# A nanobody against a methyltransferase DNA-binding domain

The site posed a problem of mixed chemistry: a binder had to cover exposed hydrophobic side chains on a largely helical surface while accommodating the acidic and basic residues around them. The target was a methylated-DNA-[protein]-cysteine S-methyltransferase DNA binding domain-containing protein from the TACK group of archaea, and the binder was a nanobody (VHH). All structures and outcomes came from computation, and none was measured experimentally.

Target sequence: MDRIYSCIKFYRGYLIIEEESGYLTSLSYSSRCEFGEPSTSLSHRLSKLISRYEEGFPIDFRGIPISFRYGSEFDIMVWTVVRKIPYGGLRTYKWVAERVLDSRYSRVVGRSLSKNPILIVVPCHRIIKSDYTLGGFTDGVEFKKYLLTLEGHDIRDNKVIR

Starting nanobody: QVQLQESGGGLVQAGGSLRLSCAASGSISSIVVTGWYRQAPGKEREFVAAIFSRGSIIYADSVKGRFTISRDNAKNTVYLQMNSLKPEDTAVYYCAVVLYDDLFRPYWGQGTQVTVSS

A model of the two together, with the target as the first chain:
Amino acid sequence: MDRIYSCIKFYRGYLIIEEESGYLTSLSYSSRCEFGEPSTSLSHRLSKLISRYEEGFPIDFRGIPISFRYGSEFDIMVWTVVRKIPYGGLRTYKWVAERVLDSRYSRVVGRSLSKNPILIVVPCHRIIKSDYTLGGFTDGVEFKKYLLTLEGHDIRDNKVIR
Amino acid sequence: QVQLQESGGGLVQAGGSLRLSCAASGSISSIVVTGWYRQAPGKEREFVAAIFSRGSIIYADSVKGRFTISRDNAKNTVYLQMNSLKPEDTAVYYCAVVLYDDLFRPYWGQGTQVTVSS
């Protein structure tokens, strides 16, 4: 079965959905998308969940079937650990590193998160630095702020306010 | 639940070799990674080496080239072959596994002492 692509409007651009054999394999953010609207059971379900998520509802994406087409075993373990962080939750790079190997591997975790193929569903935006600053993000700090704000966090000067 | 039993520790002269074993029993089918860690007196526990379920291997820089991790799936046992041992390698060595579960928590063995004399 070939890969199927579709787009949904999100924030100031589009989420590009890639799926294969009934599994979500990529969810990426772009200012442009040349693909059509959702056309499969999976993409329709995901579109409805994303729409409600953008409305501020606490959506649990862990029920979406996913498959990682790429990544080392370390990368996949990082993404799997991060996927367990609930809506509205925050964890540190150190916290993830401790669950995979060792707290001293926080920078390696950061590299794995920058390669996250399935945004939002693997919620790398919920990972922040120990000083509560946002850190980097694949699709820019403004997109990370948007996601965190949807989930009820208050952000000032790239720092989560308690 | 998983039970881990380390063995193979002991006293060895600098430059020598030891092979540690970590035998796993119980709910072993869900193991994602098995790792070796060590803790010297008064120091924090540090990562040594890990082997993932599909065979990927990671070493700490301090042991790369001297230590080799391997696995015997038939015996559910992970080995750490330690060559060219240095006094700095003296520590209690722990085996740990990470399972697929909701919390992704490591399970630890009780440890085995390695002492390297000069």

Residues are numbered sequentially along each chain, without an antibody numbering scheme. In the starting model, the binder's CDR2 gathered around target E73 and F74, CDR1 rested on target M77, and CDR3 reached target M77, T80, V81 and K84. Framework residues Y37, R45 and F47 met the target's stretch from L101 to Y105. Each round mutated the best design so far, called the baseline.

## Round 1: Y59L/D101Y

Binder Y59 in CDR2 had only grazed target Y105, and binder D101 in CDR3 had only grazed target K84. In the Y59L/D101Y variant, the predicted hold on the target was far weaker, and neither mutation was kept. The variant had no reliable pose. Such faint original contacts did not explain so large a loss, and the two mutations could not be judged separately.

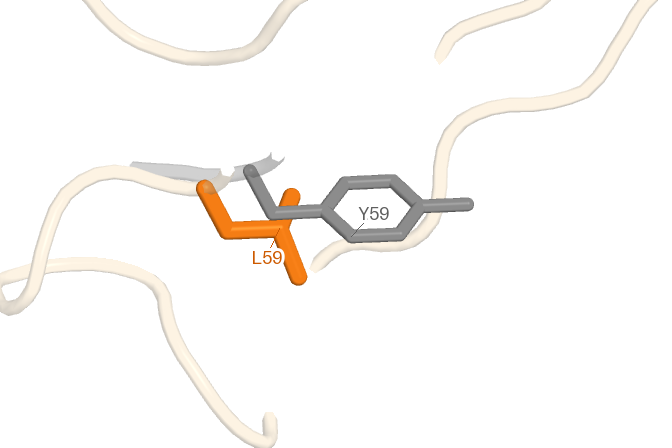
Y59L, with no target residue near enough to draw; close-ups show the old side chain in gray, the new one in orange and target residues in blue. Here and below, any dashes link polar atoms that lie close in one sampled model; the text follows the consensus of the predictions, so the two can differ.

## Round 2: V33R/S56G

Binder V33 in CDR1 had rested against target M77, while S56 in CDR2 had hydrogen-bonded to target E73 through both backbone and side chain. Against the baseline, V33R/S56G lowered predicted affinity and was dropped. No dependable binding geometry emerged. A charge placed among hydrophobic residues could have been responsible, as could the loss of the serine hydroxyl.

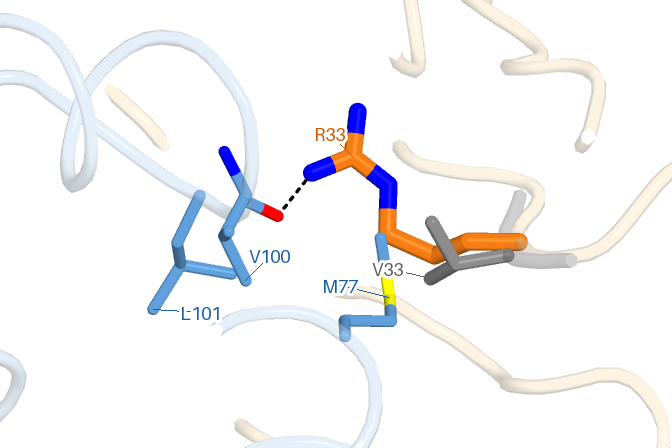
V33R with target M77, V100 and L101.

## Round 3: Y100R

Binder Y100 in CDR3 had made only glancing contact with target T80. All told, the Y100R variant was predicted to bind more weakly, so tyrosine stayed. The variant could not be placed with confidence, and the slight original contact left the cause unclear.

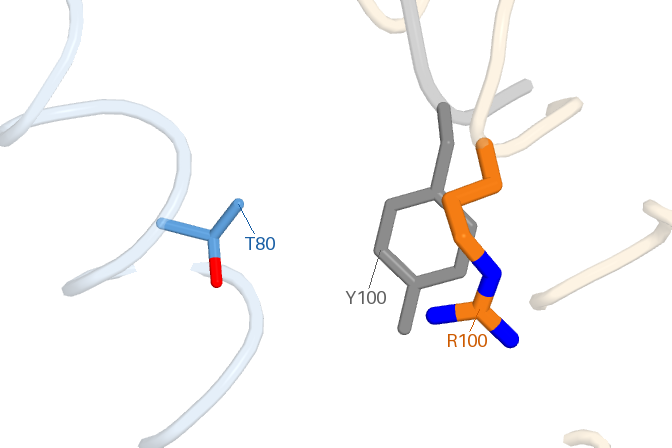
Y100R with target T80.

## Round 4: V33I

This mutation added one carbon to binder V33, which had leaned on target M77. Modelled in complex with the target, the V33I variant was seemingly a stronger binder, and it became the baseline. I33 reached target V100 in place of M77, and binder V98 also lost its contact with M77. The longer side chain probably extended further across the hydrophobic patch without bringing in a polar group. In later baseline models it touched both target M77 and V100.

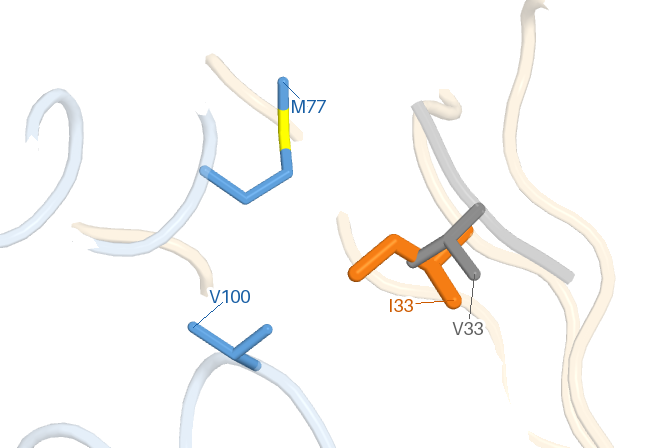
V33I with target M77 and V100.

## Round 5: S53I/S56K

Both CDR2 serines had lain near target E73, S53 brushing it and S56 hydrogen-bonding to it. When the binder was modified by S53I/S56K, its computed affinity fell sharply, and both serines were retained. No convincing pose was found. Either replacement might have disturbed the turn that cradled the target glutamate, but this round could not distinguish them.

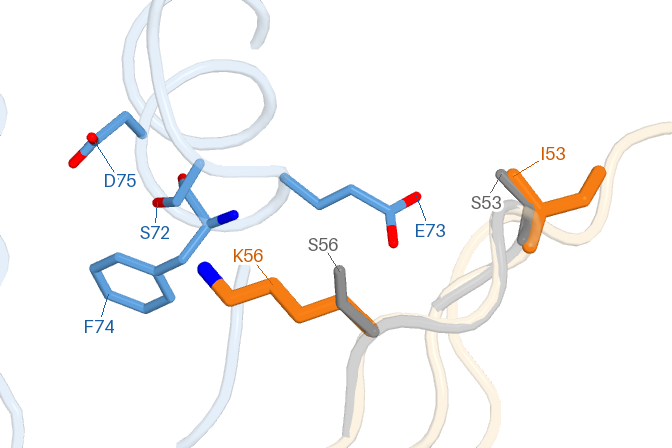
S53I/S56K laid onto the earlier design's pose, with target S72, E73, F74 and D75.

## Round 6: F52V/I58F

In CDR2, binder F52 had covered target E73, F74 and M77, and binder I58 had sat against target F74 and L101. Edited by F52V/I58F, the binder was expected to bind much less strongly, and the pair was discarded. Its position on the target was uncertain. Removing a ring at one position and adding one at the other probably spoiled the fit around target F74, even though both remained hydrophobic.

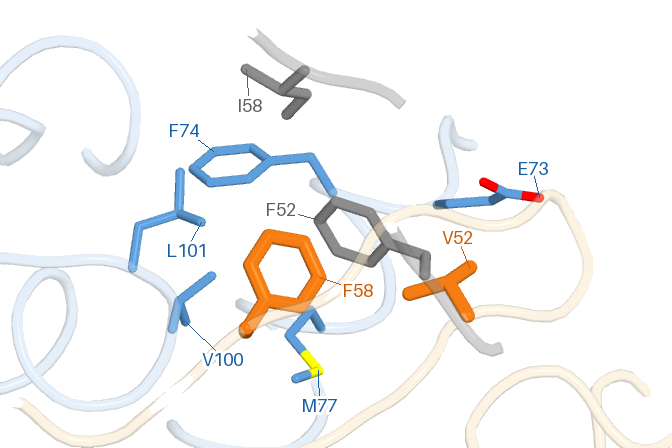
F52V/I58F with target E73, F74, M77, V100 and L101.

## Round 7: F52P

Proline alone replaced the binder ring that had spanned target E73, F74 and M77. In the F52P variant, the modelled hold on the target was far weaker, and the baseline stood. No trustworthy pose remained. Proline offers much less surface than phenylalanine and constrains the backbone, so both lost packing and a distorted CDR2 were plausible causes.

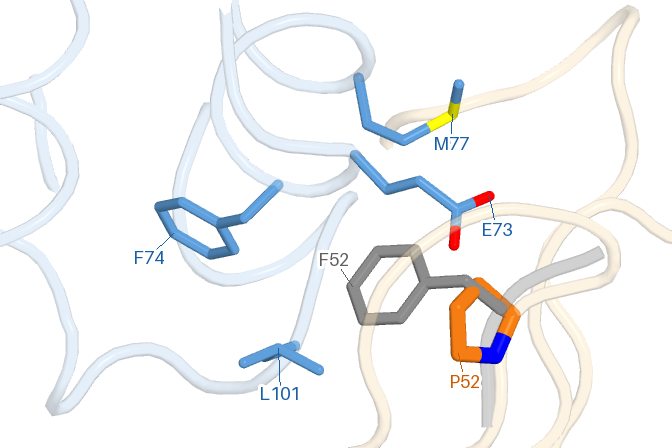
F52P laid onto the earlier design's pose, with target E73, F74, M77 and L101.

## Round 8: V32Y

Binder V32 in CDR1 had made a nonpolar contact with target M77. Relative to the baseline, V32Y greatly lowered predicted affinity and was rejected. Yet Y32 still touched M77 and added hydrogen bonds to the target backbone at E73 and M77, while binder L103 also gained contact with M77. These gains did not account for the result. The large ring may have crowded the interface at a cost that its hydrogen bonds could not repay.

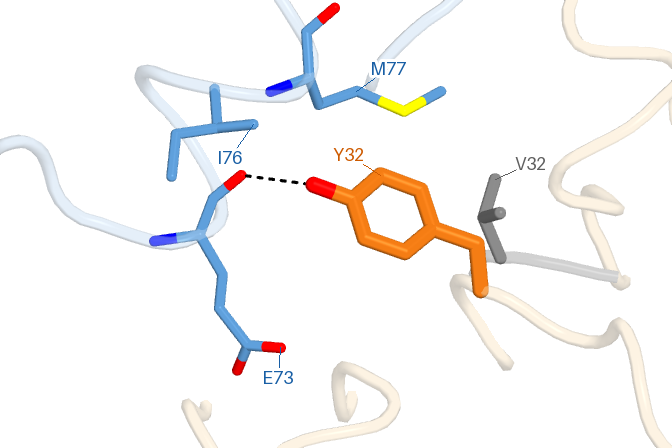
V32Y with target E73, I76 and M77.

## Round 9: V32A/F104D

Binder V32 had touched target M77, and F104 in CDR3 had by now lain across target T80, V81, K84 and R99. Overall, the V32A/F104D variant was computed to bind more strongly, and both mutations joined V33I in the baseline.

A32 kept the M77 contact, and binder Y100 gained one. D104 gave up the ring's packing and made a backbone hydrogen bond to target R99. Alanine may have eased the fit against the helix, and aspartate may have suited the basic surroundings, although no salt bridge appeared. Neither mutation could be credited alone.

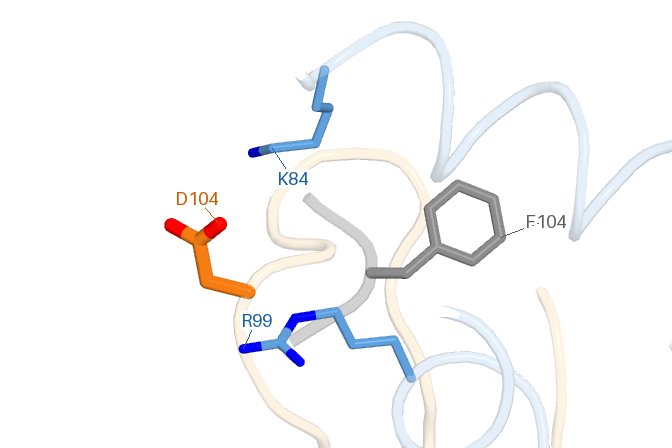
F104D, with the old binder laid onto the new pose, beside target K84 and R99.

## Round 10: R54L

Binder R54 in CDR2 had lain against target E73 and bonded to it through the backbone, though the salt bridge of the starting model was already absent. In the modelled complex, the R54L variant seemed about as strong a binder as the baseline, and it was not adopted. Leucine preserved both the packing and the hydrogen bond, suggesting that the main chain mattered more here than the charge.

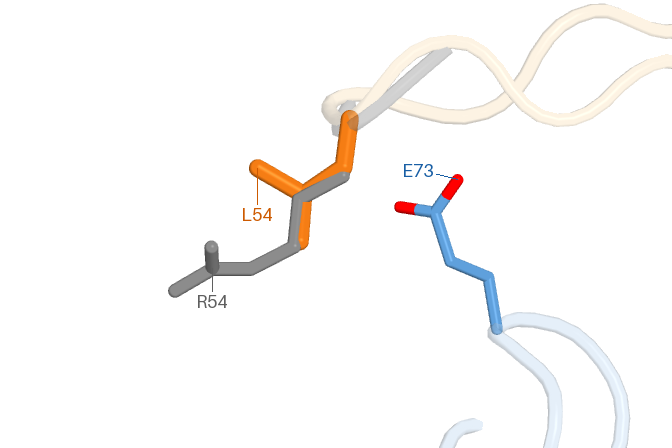
R54L with target E73.

## Round 11: F52Y

This mutation added a hydroxyl to binder F52, whose ring had contacted target E73, F74 and M77. With F52Y, predicted affinity fell steeply, so phenylalanine remained. Tyrosine kept those contacts and added a hydrogen bond to the backbone of target V100, so the contacts alone gave no reason for the drop. Stripping water from a hydroxyl and fitting it into a hydrophobic spot may have cost more than the bond returned.

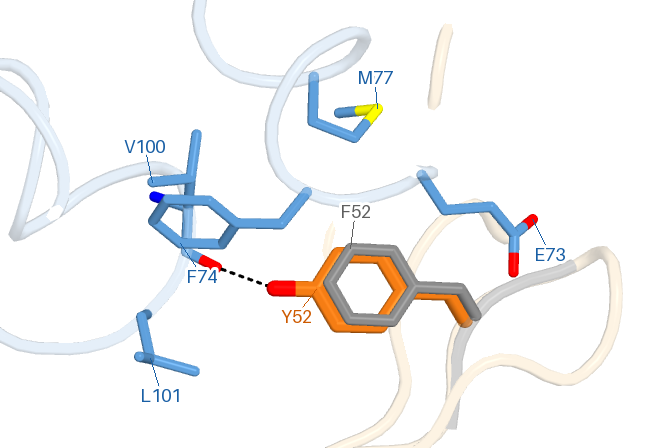
F52Y with target E73, F74, M77, V100 and L101.

## Round 12: I33Q

Binder I33 had bridged target M77 and V100. Once edited by I33Q, the binder was expected to bind less strongly, and isoleucine was kept. Glutamine still touched M77 but exchanged packing on target V100 for a hydrogen bond to its backbone. Binder V98 regained contact with M77 as binder Y100 lost it. Together with the valine and arginine variants, this suggested that position 33 was best filled by a nonpolar side chain with sufficient reach.

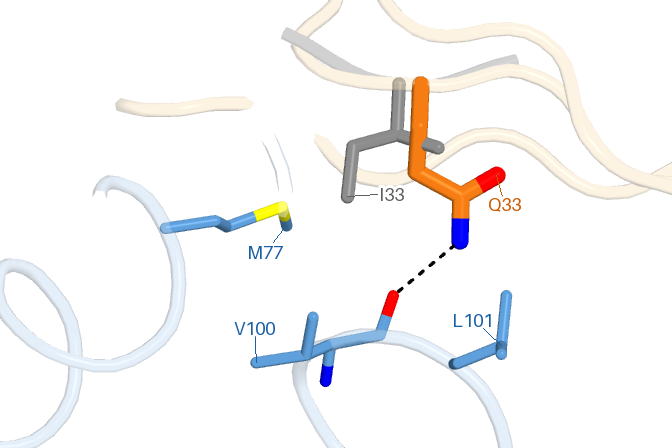
I33Q with target M77, V100 and L101.

## Round 13: S56K

Lysine replaced binder S56, the hydrogen-bonding partner of target E73, this time with binder S53 intact. In the S56K variant, the predicted grip on the target was much weaker, and the mutation was set aside. The binder again lacked a reliable pose. S56K was therefore enough to cause a large loss without S53I. A positive charge near glutamate might look attractive, but lysine probably could not reproduce serine's close hydrogen-bond geometry.

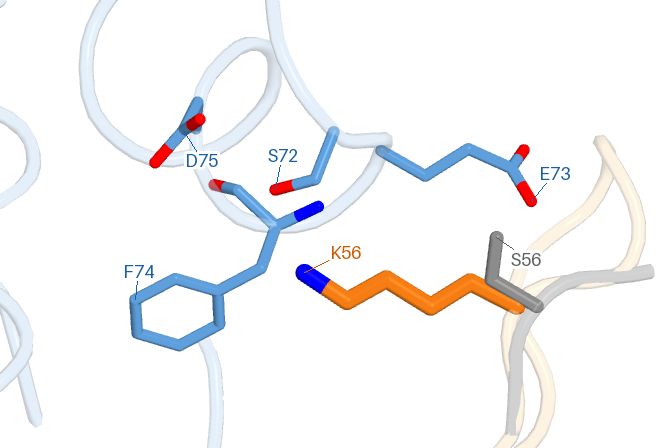
S56K laid onto the earlier design's pose, with target S72, E73, F74 and D75.

## Round 14: P106K

Binder P106 in CDR3 had made no lasting contact with the target. Compared with the baseline, P106K raised predicted affinity and was carried forward. K106 formed a salt bridge with target E98 and hydrogen bonds to the target backbone at E98 and L101. These residues lay at the C-terminal end of a helix, where exposed carbonyls tend to welcome a positive group. Lysine likely helped by reaching them from a position that had no contact to lose.

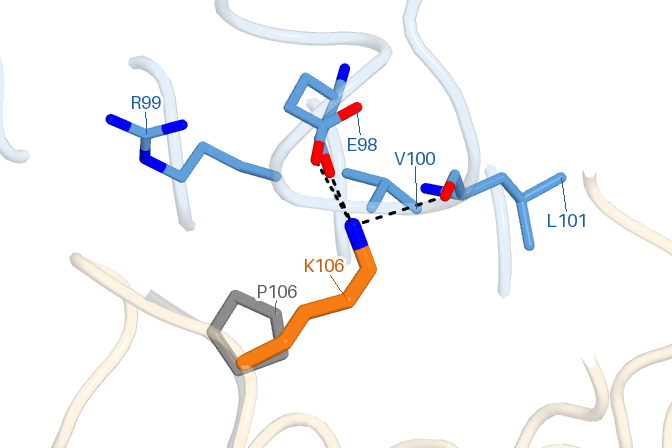
P106K with target E98, R99, V100 and L101.

## Round 15: S56E

Glutamate replaced binder S56, which had both touched and hydrogen-bonded to target E73. On balance, the S56E variant was predicted to bind about as well as the baseline, and serine stayed. E56 kept the packing and its own backbone hydrogen bond, and also bonded to the backbone of E73, while bringing like charges close together. Bonding and repulsion may have roughly cancelled. Since a long side chain was tolerated, length alone was unlikely to explain the lysine result.

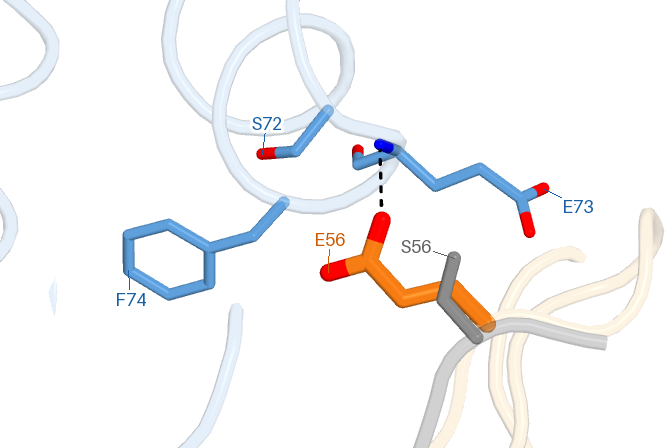
S56E with target S72, E73 and F74.

## Round 16: Y59F

This mutation removed the hydroxyl from binder Y59, which had just skimmed target Y105. Modelled on the target, the Y59F variant was seemingly no different as a binder and was not kept. F59 remained just as peripheral, so the hydroxyl appeared dispensable. Elsewhere, binder L103 and R105 gained backbone hydrogen bonds to target R99, while binder K106 came close to that arginine's like charge.

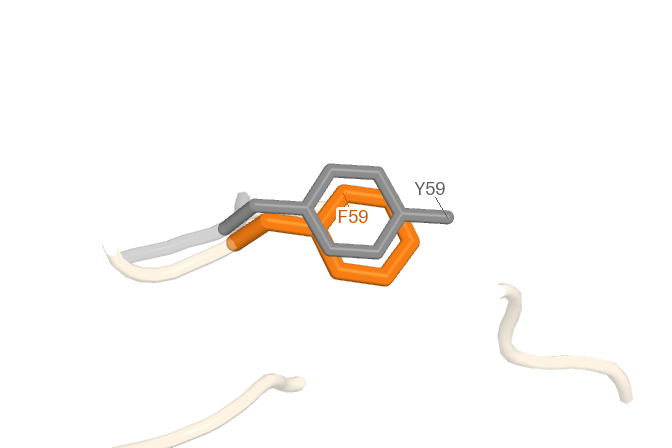
Y59F, with no target residue near enough to draw.

## Round 17: L103F

Binder L103 in CDR3 had nestled against target T80, V81 and K84, the surface once covered by binder F104. When L103F was introduced, computed affinity fell, and leucine was retained. F103 kept those contacts, reached target M77 and made a backbone hydrogen bond to target R99. The added contacts did not explain the loss, although a rigid ring may have fitted the helix less comfortably than leucine.

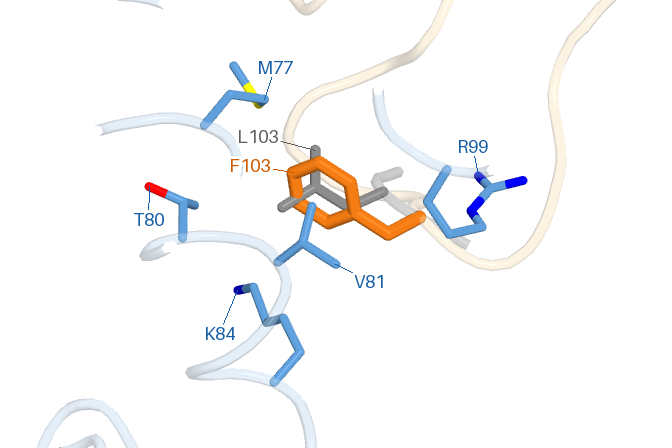
L103F with target M77, T80, V81, K84 and R99.

## The V32A/V33I/F104D/P106K design

The best design overall was the baseline established in round 14. It was predicted to bind far more strongly than the starting nanobody, and its interface was modelled with confidence.

Final nanobody: QVQLQESGGGLVQAGGSLRLSCAASGSISSIAITGWYRQAPGKEREFVAAIFSRGSIIYADSVKGRFTISRDNAKNTVYLQMNSLKPEDTAVYYCAVVLYDDLDRKYWGQGTQVTVSS

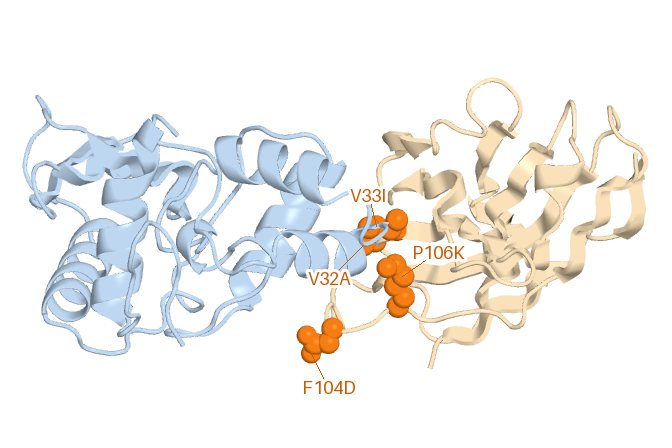
The whole final complex, with the target in pale blue, the binder in pale orange and the V32A/V33I/F104D/P106K side chains as orange spheres.

## What this target wants from a binder

The predictions favored a closely fitted nonpolar center over target F74, M77, V100 and L101. On the binder, that meant phenylalanine at 52, isoleucine at 33 and a small residue at 32, supported by I58 and Y100. Leucine at 103 covered target T80, V81 and K84. Framework Y37 and F47 held the region around target L101, and E46 paired with target R104 in the final model, although none of these framework positions was varied.

Around that center, the predictions favored well-placed polar groups. The binder backbone from 54 to 56 held target E73, accepting arginine or leucine at 54 and serine or glutamate at 56. Lysine at 106 suited target E98 and the neighboring backbone. Aspartate at 104, near target R99, was favored in combination with alanine at 32 but was never tested alone.

The predictions argued against replacing binder F52, even with tyrosine, and against a polar residue at 33, an aromatic ring at 32 or 103, lysine at 56 and arginine at 100. Extra hydrogen bonds from positions 32, 33 and 52 each came with weaker predicted binding, so the models favored keeping those positions nonpolar and seeking new polar contacts at the rim.